# Substitutions in a nanobody against a RidA family protein

The target was a RidA family protein from Pseudomonadota.

Target sequence: MSDANSWPFSLVRRAGGLVFLSGEVPVADDGSIPEGITAQTDLVFKLISETLAGEGLSLDDVVSCMVHLADKADFADYNAAYRKHFKDPLPVRTTVQAQMIADVKLEVTVVAAARA

Starting nanobody (VHH), numbered sequentially along the chain: QLQLVESGGGLVQAGGSLRLSCTASGSTYWMGWFRQGPGKEREFVASINWINGRIYYADSVKGRFTISRDNAKNTLYLQMNSLKSEDTAVYYCAAGDLGTTKTKNGHWGKGTRVTVSS

Modelled complex:
């Protein structure tokens, strides 16, 4: 049986007690991208939560977030939406301005700690 | 401009199988299949996101349909098994390209008709 979905990357990789996720973008199952940074931030974390749930984890297990943000003017609204998804202890975070491959307002890459 | 060409539709008996293809003229970040049955609204069938490899299926086709892509050919496939009369529809390929943003901007194929006879 040939692997017609041979991608040059993994959605999830486990190594050294950590769980690494590929970068997530706010594209819904039907290809739609919600309007505005708040809705896009919420969708990205919904999708990340779904991937983590498949690993038996939740956003509470995230230790690191790398965030690529398209427009610096969105930072305050992005940050307000972001904070709703995490509780103490918070993940470490890097946010940088970058143009993503897809025309989205952000892309988020997380690392989670595997549960014992 | 991104162009999408569907093929593989036809007449098939219930319980049978059919494979649809859609070739994109350029690189995409998202592709999917939609369908429109007689007297119904267009509905989502399955999709693949090239950015992260995520695949979705509509509940009505889970376990019967398989979406896949040949990365080298920019070609999307839909393997349809255990076909039912309610799968009768025009099947449309849709895509978002790497150079533009909007799947809602009309990156759609012309459709390929699937008729499932009982």
């Amino acid at each position: 049986m040939s692997d017609a979905n041979s991608w040059p990357f993994s959605l999830v990789r486990r190594a050294g007690g950590l769980v690494f996720l590929s970068g997530e973008v706010p594209v819904a199952d039907d290809g739609s991208i919600p309007e505005g940074i708040t809705a896009q931030t919420d969708l990205v974390f919904k999708l990340i939560s779904e991937t983590l749930a498949g690993e038996g984890l939740s956003l509470d297990d995230v230790v690191s977030c790398m965030v690529h943000l398209a427009d610096k003017a969105d930072f305050a609204d992005y940050n307000a939406a972001y904070r709703k998804h995490f509780k103490d202890p918070l993940p470490v975070r890097t946010t940088v301005q970058a143009q993503m491959i897809a025309d989205v307002k952000l892309e988020v890459t997380v690392v989670a700690a595997a549960r014992a | 401009q991104l162009q999408l060409v569907e093929s593989g539709g036809g007449l098939v008996q219930a319980g049978g199988s059919l494979r649809l293809s859609c070739t994109a003229s350029g690189s995409t970040y998202w592709m999917g299949w939609f369908r429109q049955g007689p007297g119904k609204e267009r509905e989502f069938v399955a999709s693949i996101n090239w950015i992260n490899g995520r695949i979705y299926y509509a509940d009505s086709v889970k376990g019967r349909f398989t979406i896949s892509r040949d990365n080298a050919k920019n070609t999307l496939y839909l393997q349809m098994n255990s076909l039912k009369s309610e799968d009768t529809a025009v099947y449309y390929c849709a895509a978002g390209d790497l150079g533009t943003t909007k799947t809602k901007n009309g990156h759609w194929g012309k459709g390929t008709r699937v008729t499932v006879s009982s």

All structures and binding outcomes described here were computed rather than measured.

## Y56A

The first mutant replaced binder Y56, which rested against D29 in a target loop, with alanine. It was predicted to bind better than the starting design and became the template, the design on which further substitutions were made. A56 still touched D29, which suggested that a methyl group was enough here and the bulky aromatic ring was unnecessary.

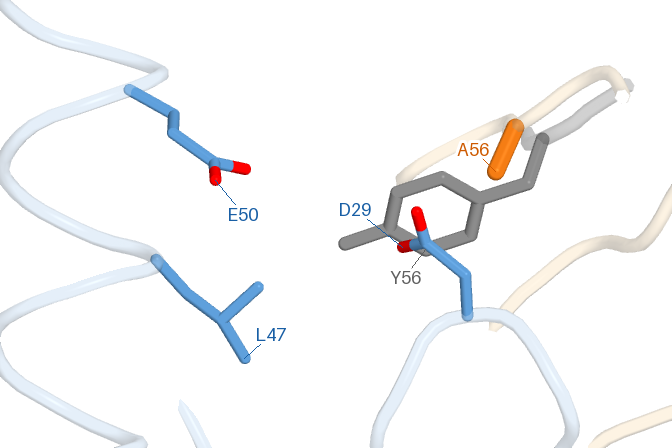
Y56A, with the old side chain in gray, the new one in orange, and target residues D29, L47 and E50 in blue. The close-ups each come from a single predicted structure, whose polar contacts are dashed; some don't hold up in repeat predictions, and the text doesn't count them.

## T100S

Binder T100, which had no consistent contact with the target, was shortened to serine. The substitution was predicted to be harmless but brought no gain, so the template kept threonine. S100 found no partner either, and the deleted methyl group probably had little role at the interface.

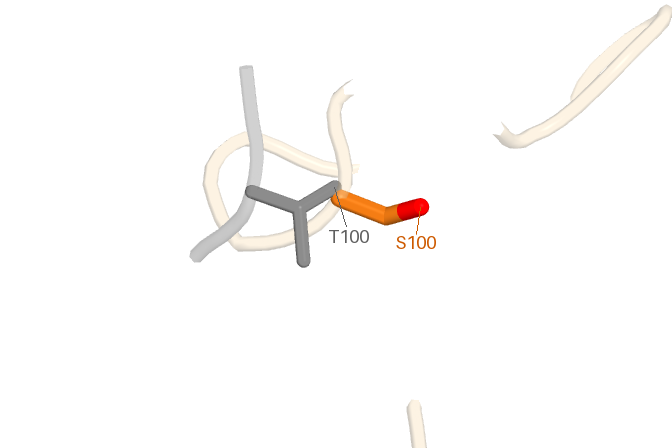
T100S, with no target residue near enough to be drawn.

## R54K

Binder R54 formed a salt bridge with target E24. It also reached a target helix, lying against L47 and hydrogen bonding to the L47 backbone and to T51. Changing it to lysine had a negative predicted effect, and arginine was retained.

K54 preserved the salt bridge and hydrogen bonds but lost the packing against L47. Elsewhere, binder Y29 left target V27, and binder N52 lost a hydrogen bond to the backbone of target G23. Positive charge alone seemed insufficient: the broad, flat guanidinium group of arginine may have both covered the helix and steadied the surrounding contacts.

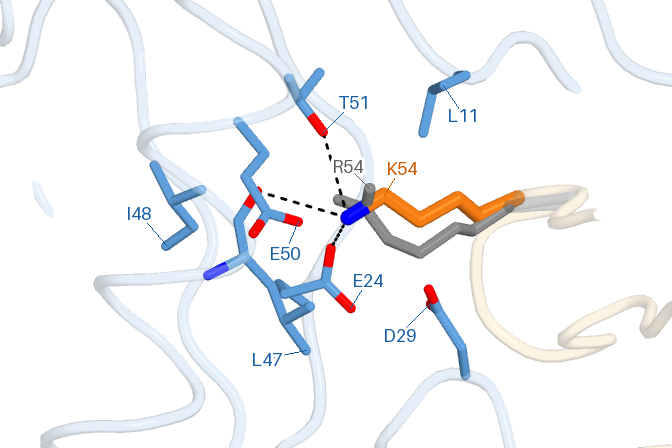
R54K among target residues including E24, L47 and T51.

## W50L

Leucine was substituted for binder W50, which lay against W7 near the target's N-terminus. The result was a predicted gain, and L50 entered the template. Leucine touched the same W7, so the contacts alone did not explain the difference. A smaller hydrophobic side chain may simply have fitted more easily beside the target's indole ring.

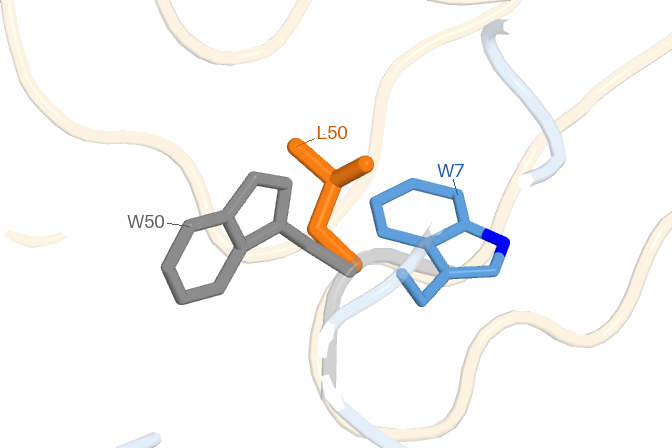
W50L beside target W7.

## I51L+T103G

This mutant changed binder I51, which touched target V25 and I101, together with binder T103, which had no persistent partner. Predicted binding was about the same, and the pair was not adopted. L51 met both V25 and I101, while G103 remained unengaged. That hydrophobic patch appeared to accept either isomer, although the effects of the two substitutions were not separated.

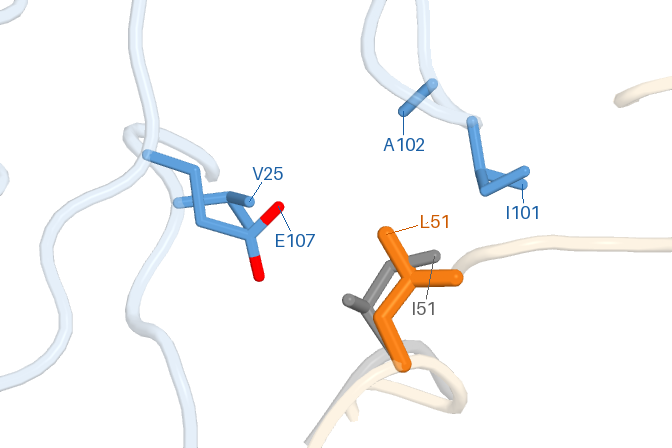
I51L with target V25, I101, A102 and E107.

## Y29N

In the template, binder Y29 sat against the nonpolar target residues V27, I33 and A102. With asparagine in its place, the nanobody was predicted to bind far worse, and the mutant was set aside.

N29 made no lasting contact. Binder I51 also lost target V25, binder N71 lost target W7, and binder L98 shifted from target I101 to V27. A short, polar amide was probably a poor match for this hydrophobic surface, and the disturbance seemed to spread across the interface.

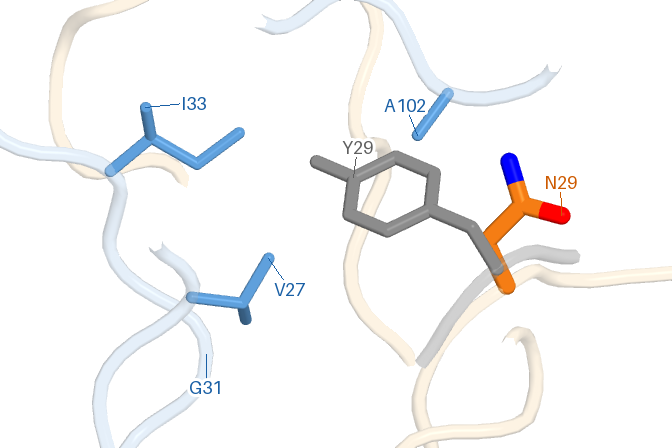
Y29N with target V27, G31, I33 and A102.

## K104E

Glutamate reversed the charge of binder K104, which did not reliably touch the target in this template. The predicted effect was neutral, and lysine stayed. E104 was equally detached, suggesting that charge at this position mattered little to the interface.

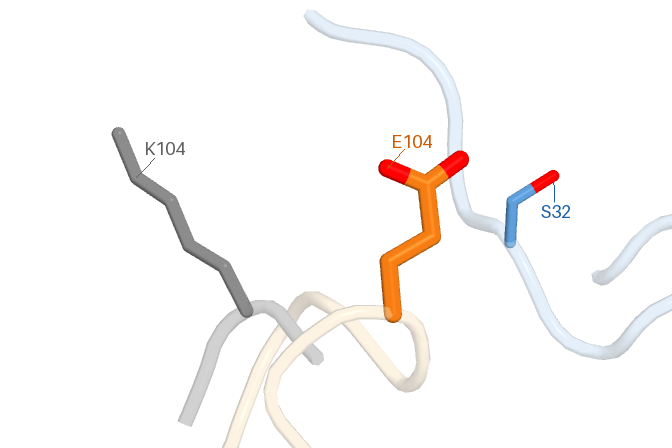
K104E near target S32, with the old binder overlaid on the new pose.

## G96R+T103G

Neither G96 nor T103 of the binder had a regular target partner before being changed to arginine and glycine, respectively. Together the substitutions were predicted to be helpful, and both were carried into the template.

R96 hydrogen bonded to the backbone of target G31 and lay against I33, whereas G103 stayed clear of the target. Binder I51 gained target A102, binder Y29 gave up target V27 and I33, and binder W30 lost a hydrogen bond to the backbone of target D29. The reach of arginine into the target loop offered a plausible explanation, but this mutant could not assign the gain to either substitution alone.

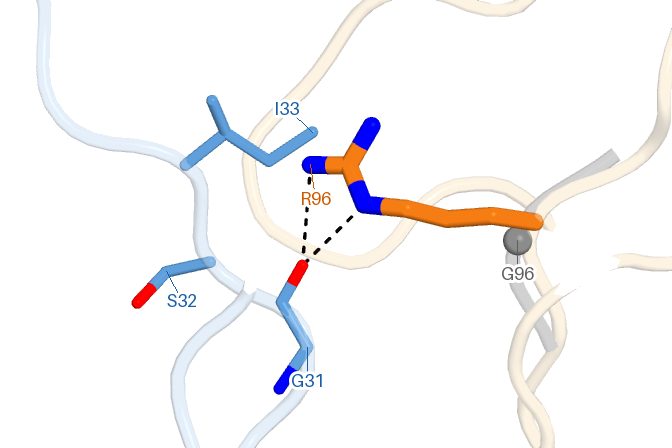
G96R beside target G31, S32 and I33.

## S47N

Binder S47, hydrogen bonded to the backbone of target D29, was enlarged to asparagine. This substitution was expected to hurt binding and was dropped. N47 kept the hydrogen bond and added packing against D29, so no lost contact accounted for the outcome. The larger amide may have crowded a space suited to a small hydroxyl group.

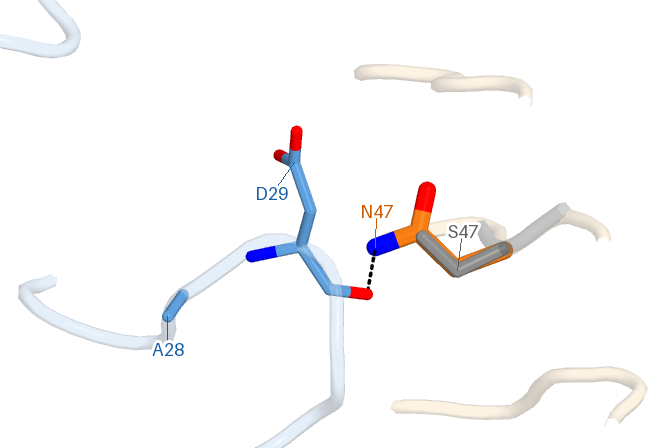
S47N next to target A28 and D29.

## R96V

Valine replaced binder R96, which engaged the backbone of target G31 and the neighboring I33. A predicted loss followed, leaving arginine in the template.

V96 only grazed G31. Binder W30 regained its hydrogen bond to the target D29 backbone and binder L98 met target I101, but these did not appear to compensate. Valine is short and has no side-chain hydrogen bond donor. Because G103 was present in both designs, the comparison supported a contribution from arginine itself.

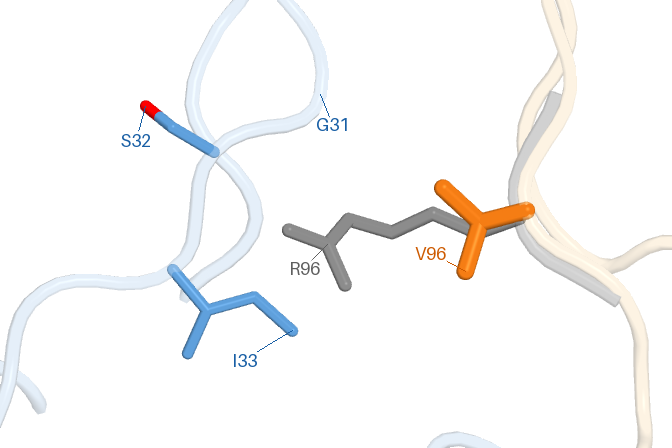
R96V beside target G31, S32 and I33.

## L98E

Binder L98, which only brushed target I101, was changed to glutamate. The mutant was predicted to bind about as well as the template, which remained unchanged. E98 settled on no target residue, and the marginal contact made by leucine had probably contributed little.

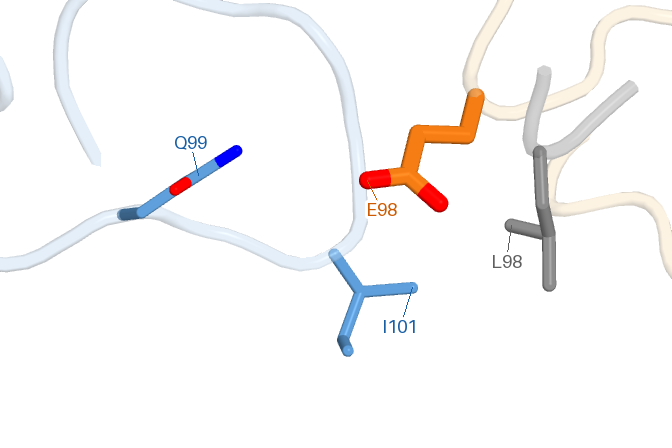
L98E near target Q99 and I101.

## K104H

By this stage binder K104 rested against target S32. Substituting histidine was expected neither to help nor to hurt, and the template kept lysine. H104 did not maintain the contact. As with glutamate earlier, the result suggested a peripheral position with little influence on predicted binding.

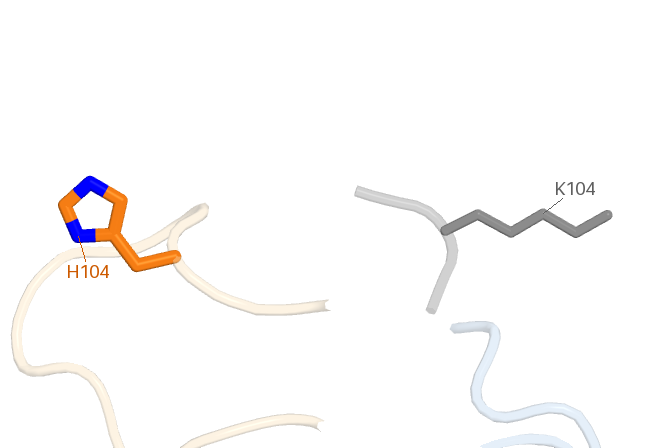
K104H, with the old binder overlaid on the new pose and no target residue near enough to be drawn.

## W30S

Binder W30 spanned V27, D30 and G31 of a target loop. Reducing it to serine produced a large predicted loss, so tryptophan was retained. S30 made only glancing contact with V27 and G31 and none with D30. A broad indole ring can cover side chains and backbone alike, including the backbone left accessible at a glycine, and serine was probably much too small to replace that surface.

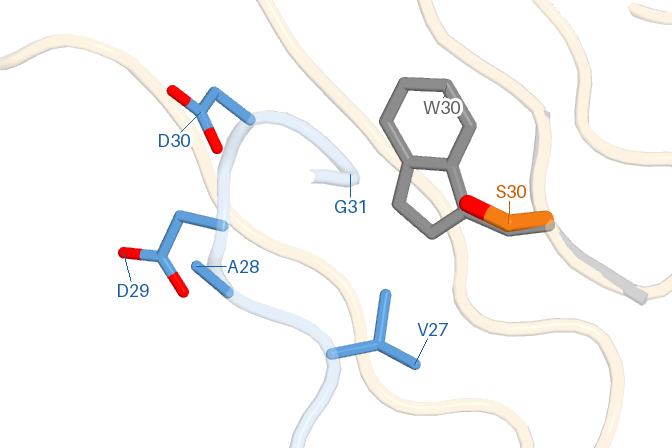
W30S along the target loop from V27 to G31.

## L98F

Phenylalanine was tried in place of binder L98, still at the edge of target I101. Predicted binding hardly changed, and leucine remained in the template. F98 made fuller contact with I101, but binder I51 lost target A102. These changes may have offset each other, although the similar result with glutamate pointed more simply to a tolerant position.

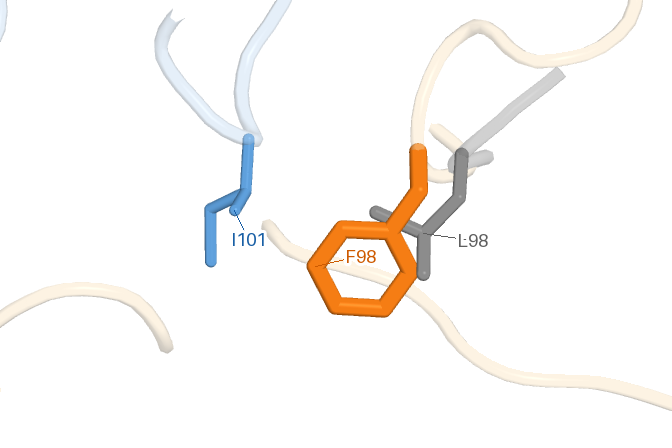
L98F beside target I101.

## Y29I

Binder Y29, now touching only target A102, was replaced with isoleucine. The substitution was predicted to be harmless, with no advantage, and was not carried forward.

I29 preserved the contact with A102. Binder W30 gained a hydrogen bond to the target D29 backbone, and binder R96 added packing against target G31. Set beside the asparagine mutant, which was made on an earlier template, this suggested that position 29 needed hydrophobic bulk more than an aromatic ring or hydroxyl group.

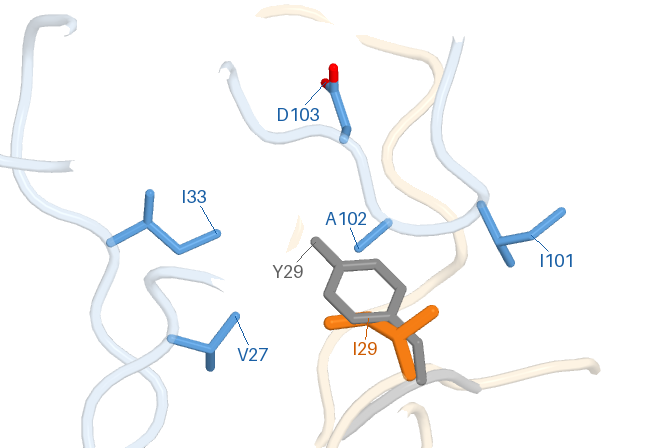
Y29I among target residues including V27, I33 and A102.

## Y29V+N49F

Valine replaced binder Y29, the partner of target A102, while phenylalanine replaced binder N49, which skimmed target E24, V25 and V27. The combination was predicted to be harmful, and neither substitution was kept.

F49 lay against V25 and V27, but V29 no longer held any contact. Binder I51 lost target V25 and A102, and binder R54 exchanged its hydrogen bond to the target backbone at L47 for one at V27. Binder W30 and R96 gained the same contacts as in Y29I. Valine may have been too short to reach A102, or phenylalanine may have displaced I51; the paired substitutions left both explanations open.

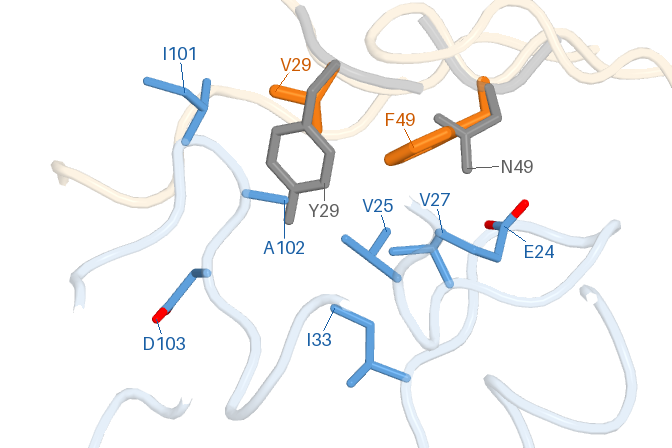
Y29V+N49F among target residues including E24, V25, V27 and A102.

## N52H+T101E

Binder N52 touched target L11 and hydrogen bonded to E24 and the G23 backbone, while binder T101 made slight contact with target D103. Changing them to histidine and glutamate gave a mutant predicted to bind worse, and the template stood.

H52 kept the L11 contact and the E24 hydrogen bond and also leaned against E24, but it lost the bond to G23. E101 remained at the fringe of D103, and binder I51 lost target V25 and A102. The larger histidine may have disturbed a close polar fit, or E101 may have been repelled by the like-charged D103. Neither substitution was tested alone.

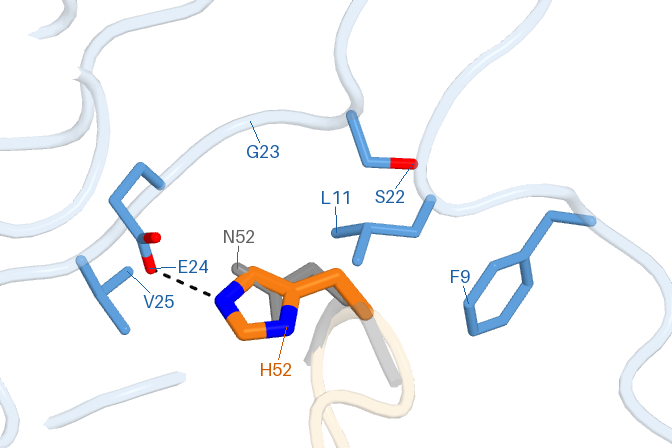
N52H among target residues including L11, G23, E24 and V25.

## Y56A+W50L+G96R+T103G

The last template carried these four substitutions and was the best design overall. It was predicted to bind far better than the starting nanobody, and its interface was modelled with confidence.

Final sequence: QLQLVESGGGLVQAGGSLRLSCTASGSTYWMGWFRQGPGKEREFVASINLINGRIAYADSVKGRFTISRDNAKNTLYLQMNSLKSEDTAVYYCAARDLGTTKGKNGHWGKGTRVTVSS

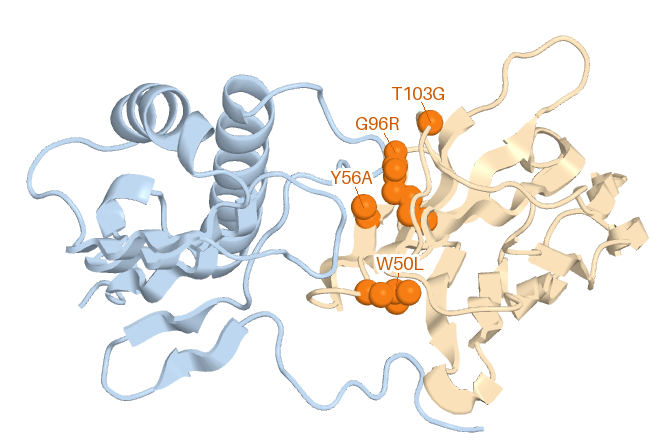
The whole final complex, with the target in pale blue, the binder in pale orange, and the side chains that differ from the starting design as orange spheres.

## What the target wants from a binder

The predictions favored broad coverage of the target loop from V27 to I33. This meant a large side chain such as tryptophan at binder position 30, and a long hydrogen bond donor such as arginine at 96 to reach the target G31 backbone and I33. Beside target D29, small binder residues were preferred: serine at 47 and alanine at 56.

The target's nonpolar patches appeared to call for hydrophobic partners. Tyrosine or isoleucine at binder position 29 met target A102, isoleucine or leucine at 51 covered target V25 and I101, and leucine at 50 was favored over tryptophan against target W7. Around target E24, the best model paired binder N52, which also hydrogen bonded to the target G23 backbone, with binder R54, which joined a salt bridge to contacts along the helix.

The largest predicted losses came from small polar residues at binder positions 29 and 30. The predictions also argued against lysine at 54, asparagine at 47 and valine at 96, and against the pairs Y29V+N49F and N52H+T101E, whose individual effects remained unresolved. Binder positions 98, 100 and 104 accepted every substitution tried with little change in predicted binding.